# Fitting a nanobody to a DUF424 family protein

The site on this DUF424 family protein, from the TACK group of archaea, poses a problem of mixed chemistry. Its strands expose aliphatic and aromatic side chains interspersed with asparagines, with helical aromatics and a proline-histidine loop nearby. A binder has to cover the greasy surface without stranding the polar groups.

The target sequence is: MTEEKKYIVRVISAPHYKIVNVCDEEVFGLTLEEGGLVIRISKEFYEGERVGEDELLKILKESSIINLTGERCVSLAINRGFAHKDAVKKVKSVPFLMIFKFTRW

The starting binder, a 125-residue nanobody, is: QVQLVESGGGVVQPGRSLRLSCAASGSLSGILSMGWYRQAPGKQRELVASIDIIGGSTNYADSVKGRFTISRDNSKNTMYLQMNSLKPEDTAVYYCYAWKLYIRNIGGLDAKLYWGQGTQVTVSS

The two are predicted to dock like this:
Amino acid sequence: MTEEKKYIVRVISAPHYKIVNVCDEEVFGLTLEEGGLVIRISKEFYEGERVGEDELLKILKESSIINLTGERCVSLAINRGFAHKDAVKKVKSVPFLMIFKFTRW
Amino acid sequence: QVQLVESGGGVVQPGRSLRLSCAASGSLSGILSMGWYRQAPGKQRELVASIDIIGGSTNYADSVKGRFTISRDNSKNTMYLQMNSLKPEDTAVYYCYAWKLYIRNIGGLDAKLYWGQGTQVTVSS
């Protein structure tokens, strides 16, 4: 019954490759600090189109390199089989996941 | 930074061949694809040929399929475009490009497109 929560998607396309940065809209713009490490979920990497879950899943299927930030998008990717939970890293409880779909890396 | 230098352009008659070279230098790790664009006077820059650096697959514009071949010599960091059966409509400045992935920190991806200065190819009778 609540309004649909969105994801922010920045797509970078070139011949042979589609690269995407994704974050949950609720973590966009946050600065995370833990043990001297400072990470910004910044406009430079994440500003992009706001999309719903169905459109996000289509983008993930079409993308070659995927960078995800936030509990919702990371959980979605794991639950839909894009990656293993063992690849997830966390800073201040915010999960990060990077997916490379080719085998040479 | 990535630096790209093209060579091998010139003036030739229709039906002749040329081979373009693109020498790459600088920080080359992370390049995902390379290739050639061309731009004729008054027209937009168009893709001619590209190669997937990781997987090795190639792609060609329909107008050049069967006539042009892209290749690489990894030992020299040089990419080539063999252009056979040249036509007047192939007249353009040819630019090589490289597309490089950057991993900035945890949670940061970007990609940058690098261009060479261009080499002129003129096909006229």

Nothing here is measured in the lab; the structures and outcomes are all computed predictions. Numbering runs sequentially along each chain, not by an antibody scheme. Each variant is compared with the parent sequence, meaning the best design up to that point.

## 1. Isoleucine in place of Leu109

Leu109, in the binder's CDR3, lies against target Ile19, Asn67 and Met98, and its backbone hydrogen-bonds to Asn21. The predicted effect of isoleucine is strongly favorable, and this variant becomes the parent sequence.

Ile109 keeps the same partners. Elsewhere, binder Ser33 gains a hydrogen bond to the target's Pro15 backbone, and binder Leu101 meets target Ile65. The β-branched side chain may settle the loop so that the whole nanobody seats better.

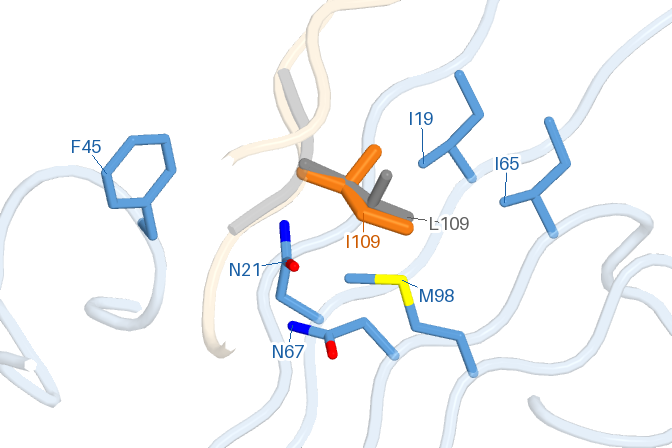
Isoleucine in place of Leu109 near Ile19, Asn21, Asn67 and Met98, with the old side chain gray, the new one orange and target residues blue. Here and below, any dashes link polar atoms that lie close in one sampled model; some don't hold up in repeat predictions, and the text doesn't count them.

## 2. Histidine in place of Asp52

Asp52, in CDR2, touches target His16 and Tyr17 and hydrogen-bonds to the tyrosine. Histidine here makes for a much worse predicted binder.

His52 retains those contacts, while target Tyr17 loses binder Ile54 and gains a backbone hydrogen bond from binder Leu32. The larger ring, lacking aspartate's negative charge, probably fits less well.

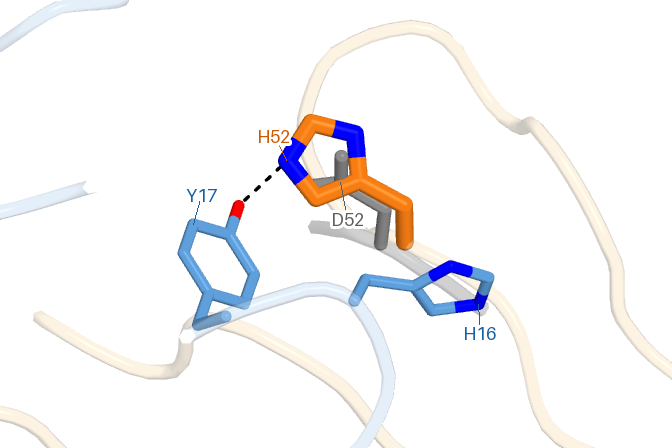
Histidine in place of Asp52, with target His16 and Tyr17.

## 3. Leucine in place of Ile106

Ile106, in CDR3, rests on target Ile39 and Phe96. With leucine installed, the binder is expected to be about equivalent, so isoleucine stays.

Leu106 keeps these partners and also reaches target Lys89. This hydrophobic patch apparently accepts either branching pattern.

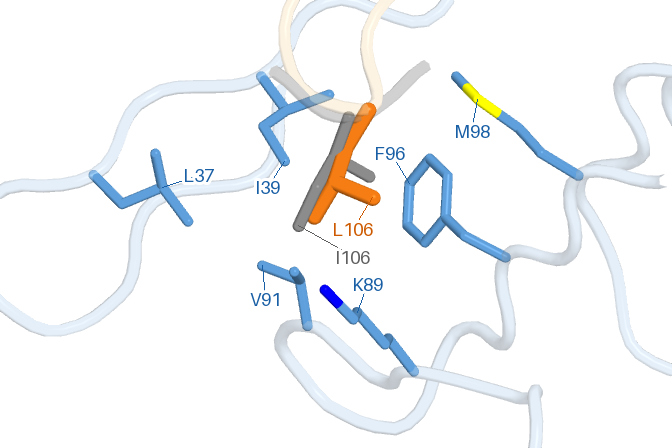
Leucine in place of Ile106, with target Ile39, Lys89 and Phe96.

## 4. Phenylalanine in place of Trp99

In the parent sequence, Trp99 of CDR3 contacts target Ala14 and Pro15. Phenylalanine seems to enhance the modelled affinity and is carried forward.

Phe99 lies among target Ile12, Ala14, Tyr17 and Ile19, suggesting that the smaller ring fits where the indole cannot. Binder Ser33 now touches target Tyr17, binder Ala111 meets Ile12, and the Gly107 backbone bonds to target Asn67, although binder Ile109 lets go of Ile19.

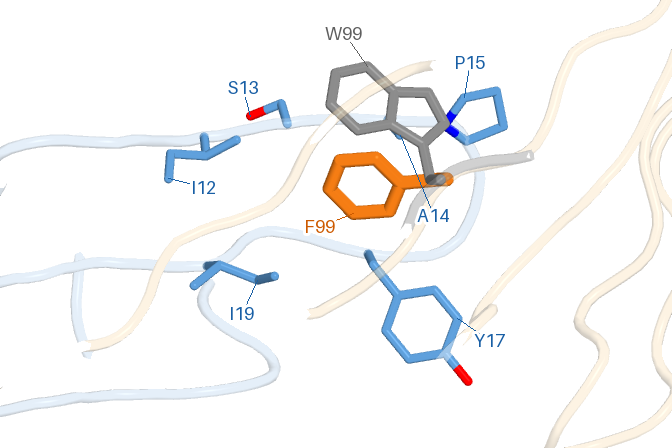
Phenylalanine in place of Trp99, with target Ile12, Ala14, Pro15, Tyr17 and Ile19.

## 5. Asparagine in place of Gly30

Gly30, in CDR1, has no consistent partner on the target. The asparagine form is predicted to grip about as tightly, and glycine is retained.

Asn30 finds no lasting partner either, which presumably explains the indifference.

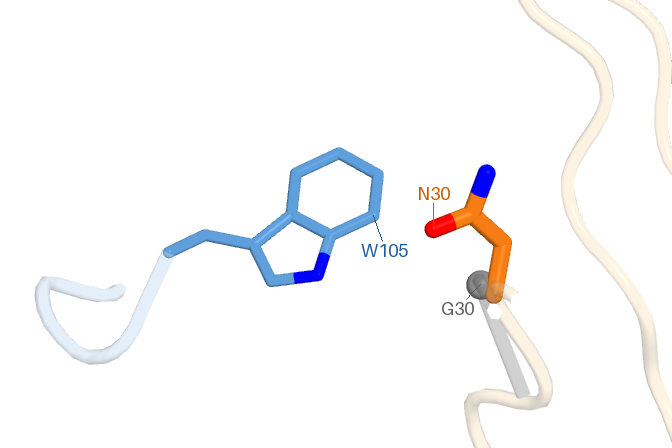
Asparagine in place of Gly30, with target Trp105.

## 6. Phenylalanine in place of Ala111

Ala111, in CDR3, sits against target Ile12. After this substitution, the binder is computed to hold on more loosely than the parent sequence does.

Phe111 still touches Ile12, but binder Phe99 loses target Ile12 and Tyr17, and binder Asn59 loses target His16. The added ring probably crowds Phe99 out of position.

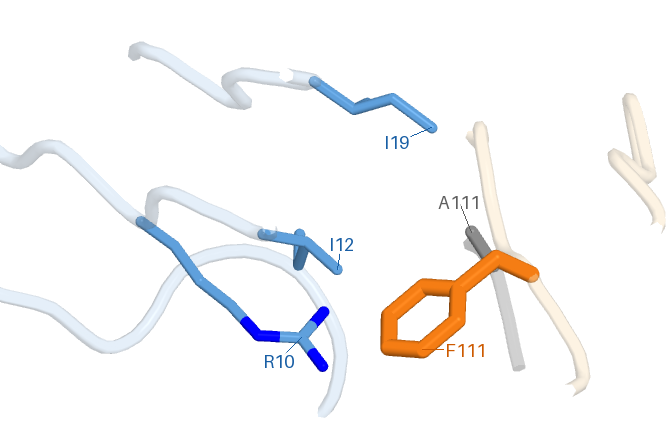
Phenylalanine in place of Ala111, with target Arg10, Ile12 and Ile19.

## 7. Isoleucine in place of Leu32

Leu32, in CDR1, leans on target Tyr17. The predicted effect of isoleucine is severely detrimental.

Ile32 still meets Tyr17, and only the contact between binder Ser50 and target Pro15 disappears, which hardly accounts for so large a loss. Branching next to the backbone may distort CDR1.

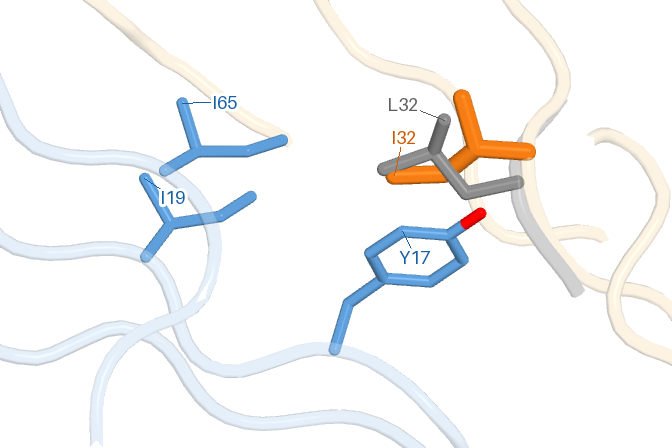
Isoleucine in place of Leu32, with target Tyr17, Ile19 and Ile65.

## 8. Leucine in place of Phe99

The binder's Phe99 spans target Ile12, Ala14, Tyr17 and Ile19. Leucine makes for a worse binder in the prediction.

Leu99 keeps Ala14 and Tyr17 but no longer reaches either isoleucine. Hydrophobicity alone seems insufficient without the reach of a flat ring.

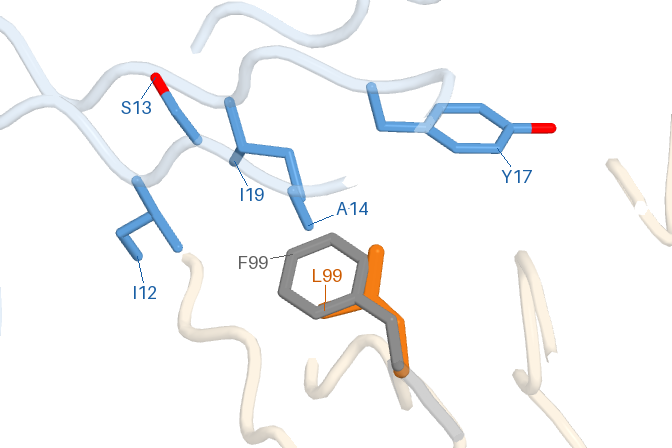
Leucine in place of Phe99, with target Ile12, Ala14, Tyr17 and Ile19.

## 9. Serine in place of Ile109

The binder's Ile109 covers target Asn67 and Met98 while its backbone bonds to Asn21. With serine installed, the binder is expected to prove inferior.

Ser109 only grazes these residues, and the Asn21 bond is gone. Binder Gly107 also loses its bond to Asn67, and binder Ala111 leaves target Ile12. Nonpolar bulk here likely holds the loop where its backbone can pair with the asparagines.

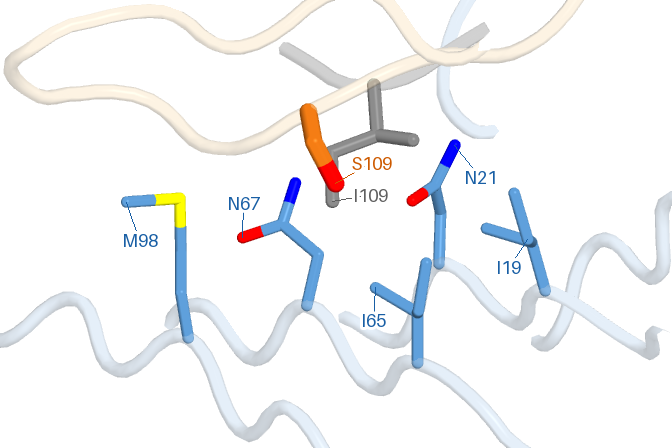
Serine in place of Ile109, with target Asn21, Asn67 and Met98.

## 10. Tyrosine in place of Arg104

Arg104, in CDR3, lies against Phe45 on a target helix. Tyrosine appears to raise the predicted affinity and joins the parent sequence.

Tyr104 has the same partner, so the contacts alone do not explain the gain. A rigid aromatic ring may cover the phenylalanine better than a flexible, charged chain does.

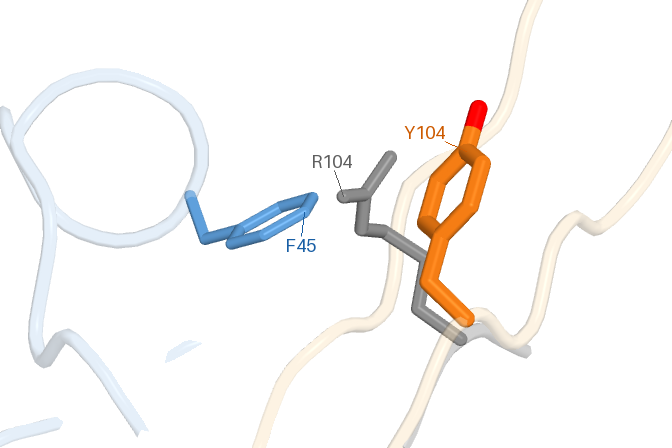
Tyrosine in place of Arg104, with target Phe45.

## 11. Glutamine in place of Phe99

In the updated parent sequence, Phe99 still contacts target Ile12, Ala14, Tyr17 and Ile19. The glutamine form is predicted to grip far less tightly.

Gln99 keeps only Ala14. Binder Ser33 loses target Tyr17, and the Gly107 backbone loses target Asn67. Burying an amide on this nonpolar surface probably adds a desolvation cost to the lost packing.

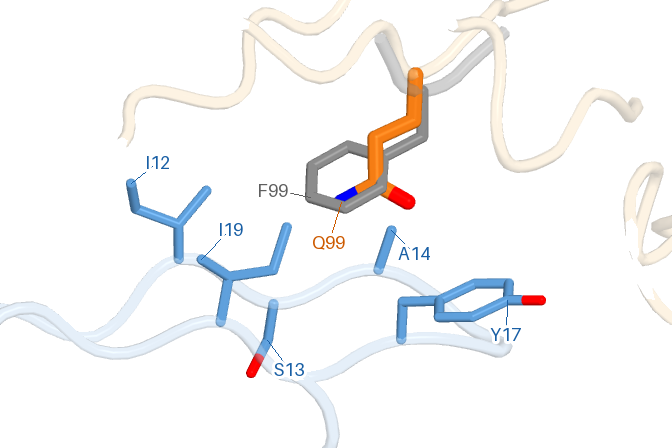
Glutamine in place of Phe99, with target Ile12, Ala14, Tyr17 and Ile19.

## 12. Methionine in place of Leu113

Leu113, late in CDR3, just brushes target Ser13 and Ala14. With methionine, the modelled binder holds on about as tightly as the parent sequence, which keeps its leucine.

Met113 does settle against Ala14, but this peripheral contact seems to add little.

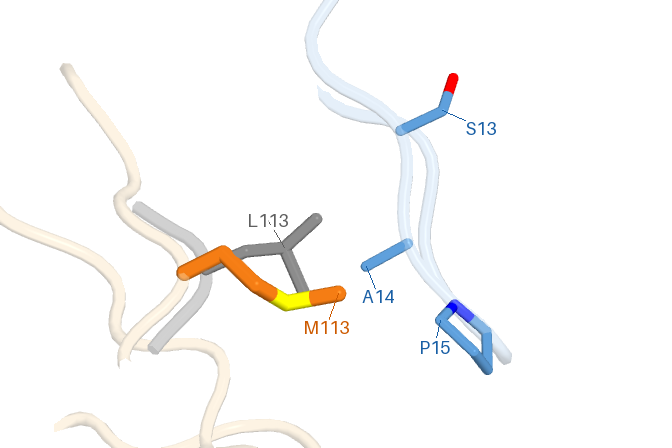
Methionine in place of Leu113, with target Ser13, Ala14 and Pro15.

## 13. Histidine in place of Tyr97

Tyr97, at the base of CDR3, contacts target Pro15. The computed effect of histidine is detrimental.

His97 still touches Pro15, so no lost partner explains the result. Proline rings pack well against electron-rich aromatics, and the smaller, more polar imidazole may offer a poorer face.

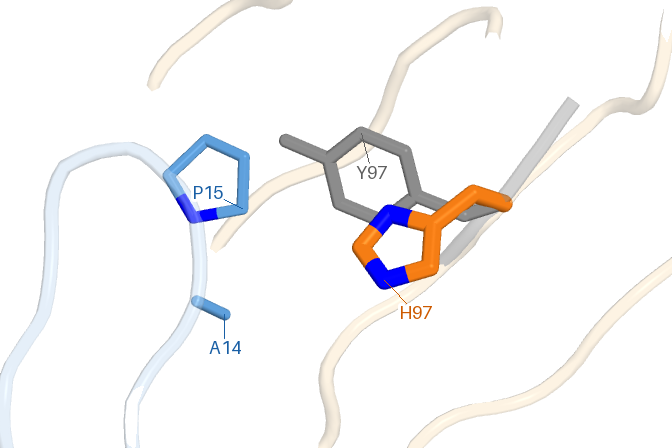
Histidine in place of Tyr97, with target Ala14 and Pro15.

## 14. Isoleucine in place of Asp52

The binder's Asp52 now touches target His16 and Tyr17, with a backbone hydrogen bond to the former and a hydrogen bond to the latter. Isoleucine makes for a far worse predicted binder.

Ile52 contacts target His16 and Trp105 but forms neither bond, and binder Ser33 and Ser50 lose their hold on target Pro15. A nonpolar side chain likely disrupts the polar network around this loop.

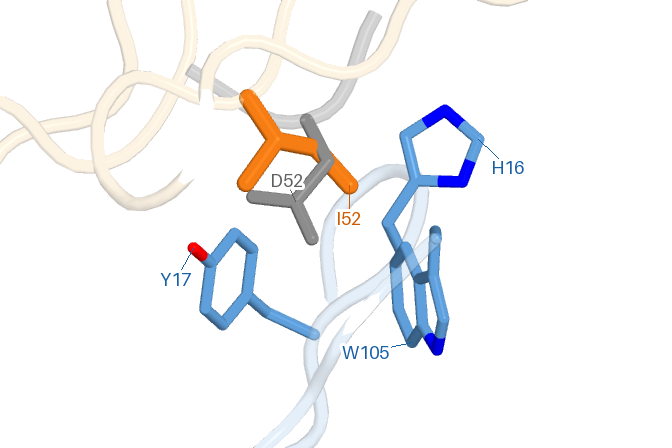
Isoleucine in place of Asp52, with target His16, Tyr17 and Trp105.

## 15. Histidine in place of Asp52, in the current parent sequence

This substitution returns with Phe99 and Tyr104 present, and with Asp52 bonded to target His16 and Tyr17. With histidine installed, the binder is expected to be greatly inferior.

His52 keeps Tyr17, which also gains a backbone bond from binder Leu32, but it leaves His16. Binder Ser50 loses target Pro15 and His16, and Ser33 loses its bond to Pro15. Hydrogen bonding to Tyr17 is apparently not enough without aspartate's size or charge.

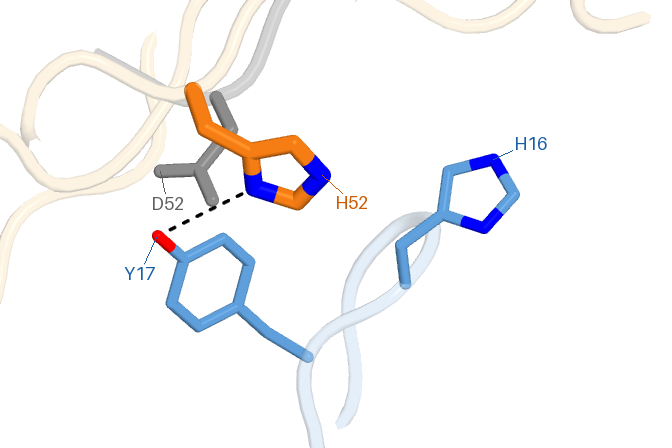
Histidine in place of Asp52 in the later parent sequence, with target His16 and Tyr17.

## 16. Arginine in place of Tyr97

The binder's Tyr97 presents its ring to target Pro15. Arginine seems to diminish the predicted affinity.

Arg97 only skims target Ala14 and Pro15, and binder Asp52 loses its backbone bond to His16. Together with the histidine variant, this suggests that the proline prefers a broad, neutral aromatic face.

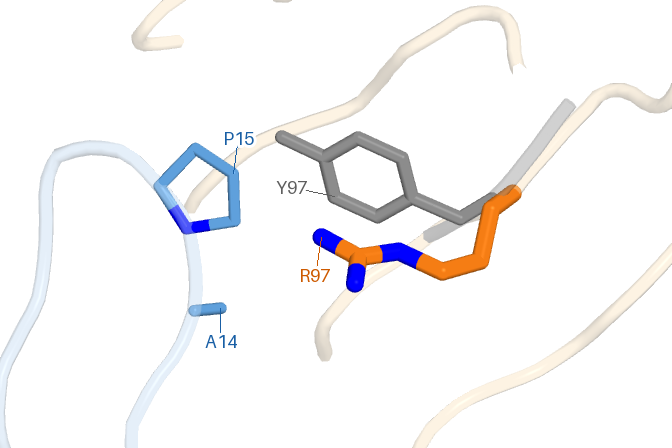
Arginine in place of Tyr97, with target Ala14 and Pro15.

## 17. Glutamine in place of Ser50

Ser50, in CDR2, touches target Pro15 and hydrogen-bonds to His16. The glutamine form is computed to grip less tightly.

Gln50 contacts His16 without the bond. Binder Asp52 loses His16 and Ser33 loses the Pro15 backbone, though binder Leu32 gains a backbone bond to target Tyr17. The longer side chain probably nudges the target loop out of place.

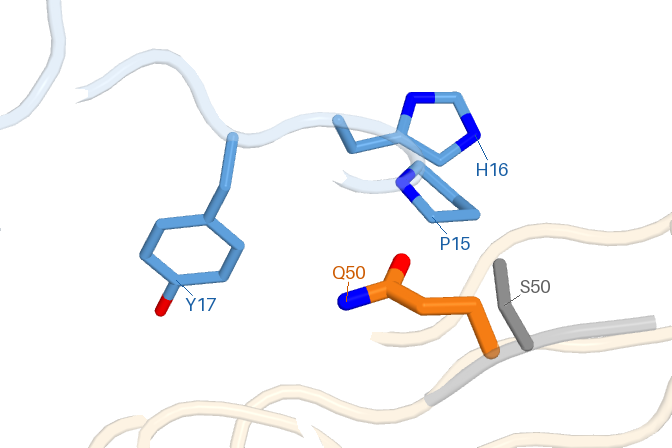
Glutamine in place of Ser50, with target Pro15, His16 and Tyr17.

## 18. Glutamine in place of Ile51

Ile51, in CDR2, makes only glancing contact with target His16. With glutamine, the binder is predicted to hold on about as tightly as the parent sequence, and isoleucine stays.

Gln51 is equally marginal. Its side chain presumably points away from the interface, unlike those of its neighbors.

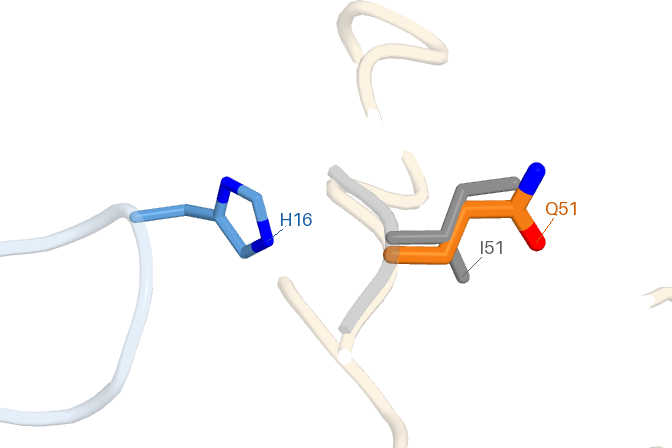
Glutamine in place of Ile51, with target His16.

## What the target wants

The best design is variant 10, combining Phe99, Tyr104 and Ile109. Its interface is confidently modelled, and it is predicted to bind far better than the starting nanobody.

Its sequence is: QVQLVESGGGVVQPGRSLRLSCAASGSLSGILSMGWYRQAPGKQRELVASIDIIGGSTNYADSVKGRFTISRDNSKNTMYLQMNSLKPEDTAVYYCYAFKLYIYNIGGIDAKLYWGQGTQVTVSS

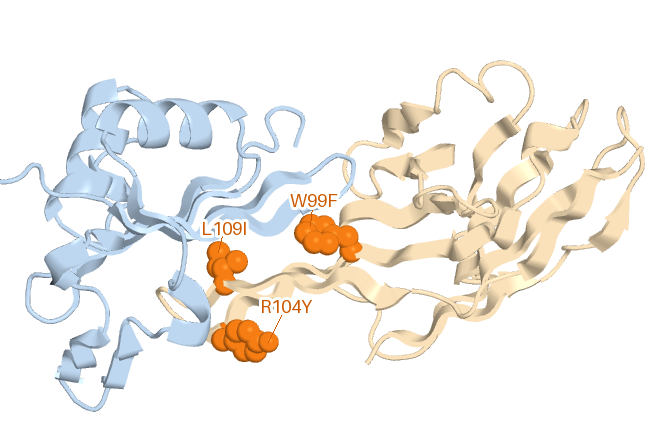
The final complex, with the target pale blue, the binder pale orange and the side chains that differ from the start as orange spheres.

Along the target's strands and helix, the predictions favor closely fitted, largely nonpolar side chains from CDR3. Binder position 99 prefers phenylalanine over tryptophan, leucine or glutamine, with a small residue at 111 to leave it room. Position 109 prefers isoleucine, with the backbone of 107 and 109 bonding to target Asn67 and Asn21. Position 104 favors tyrosine against target Phe45, while 106 accepts isoleucine or leucine.

Around target Pro15, His16 and Tyr17, the predictions favor compact polar residues, the binder's Ser50 and Asp52, bordered by Tyr97 on the proline and Leu32 on the tyrosine. The substitutions tried at binder positions 30, 51 and 113 make little difference. The changes to avoid are added bulk at 50, 52 or 111, polar side chains at 99 or 109, histidine or arginine at 97, and isoleucine at 32.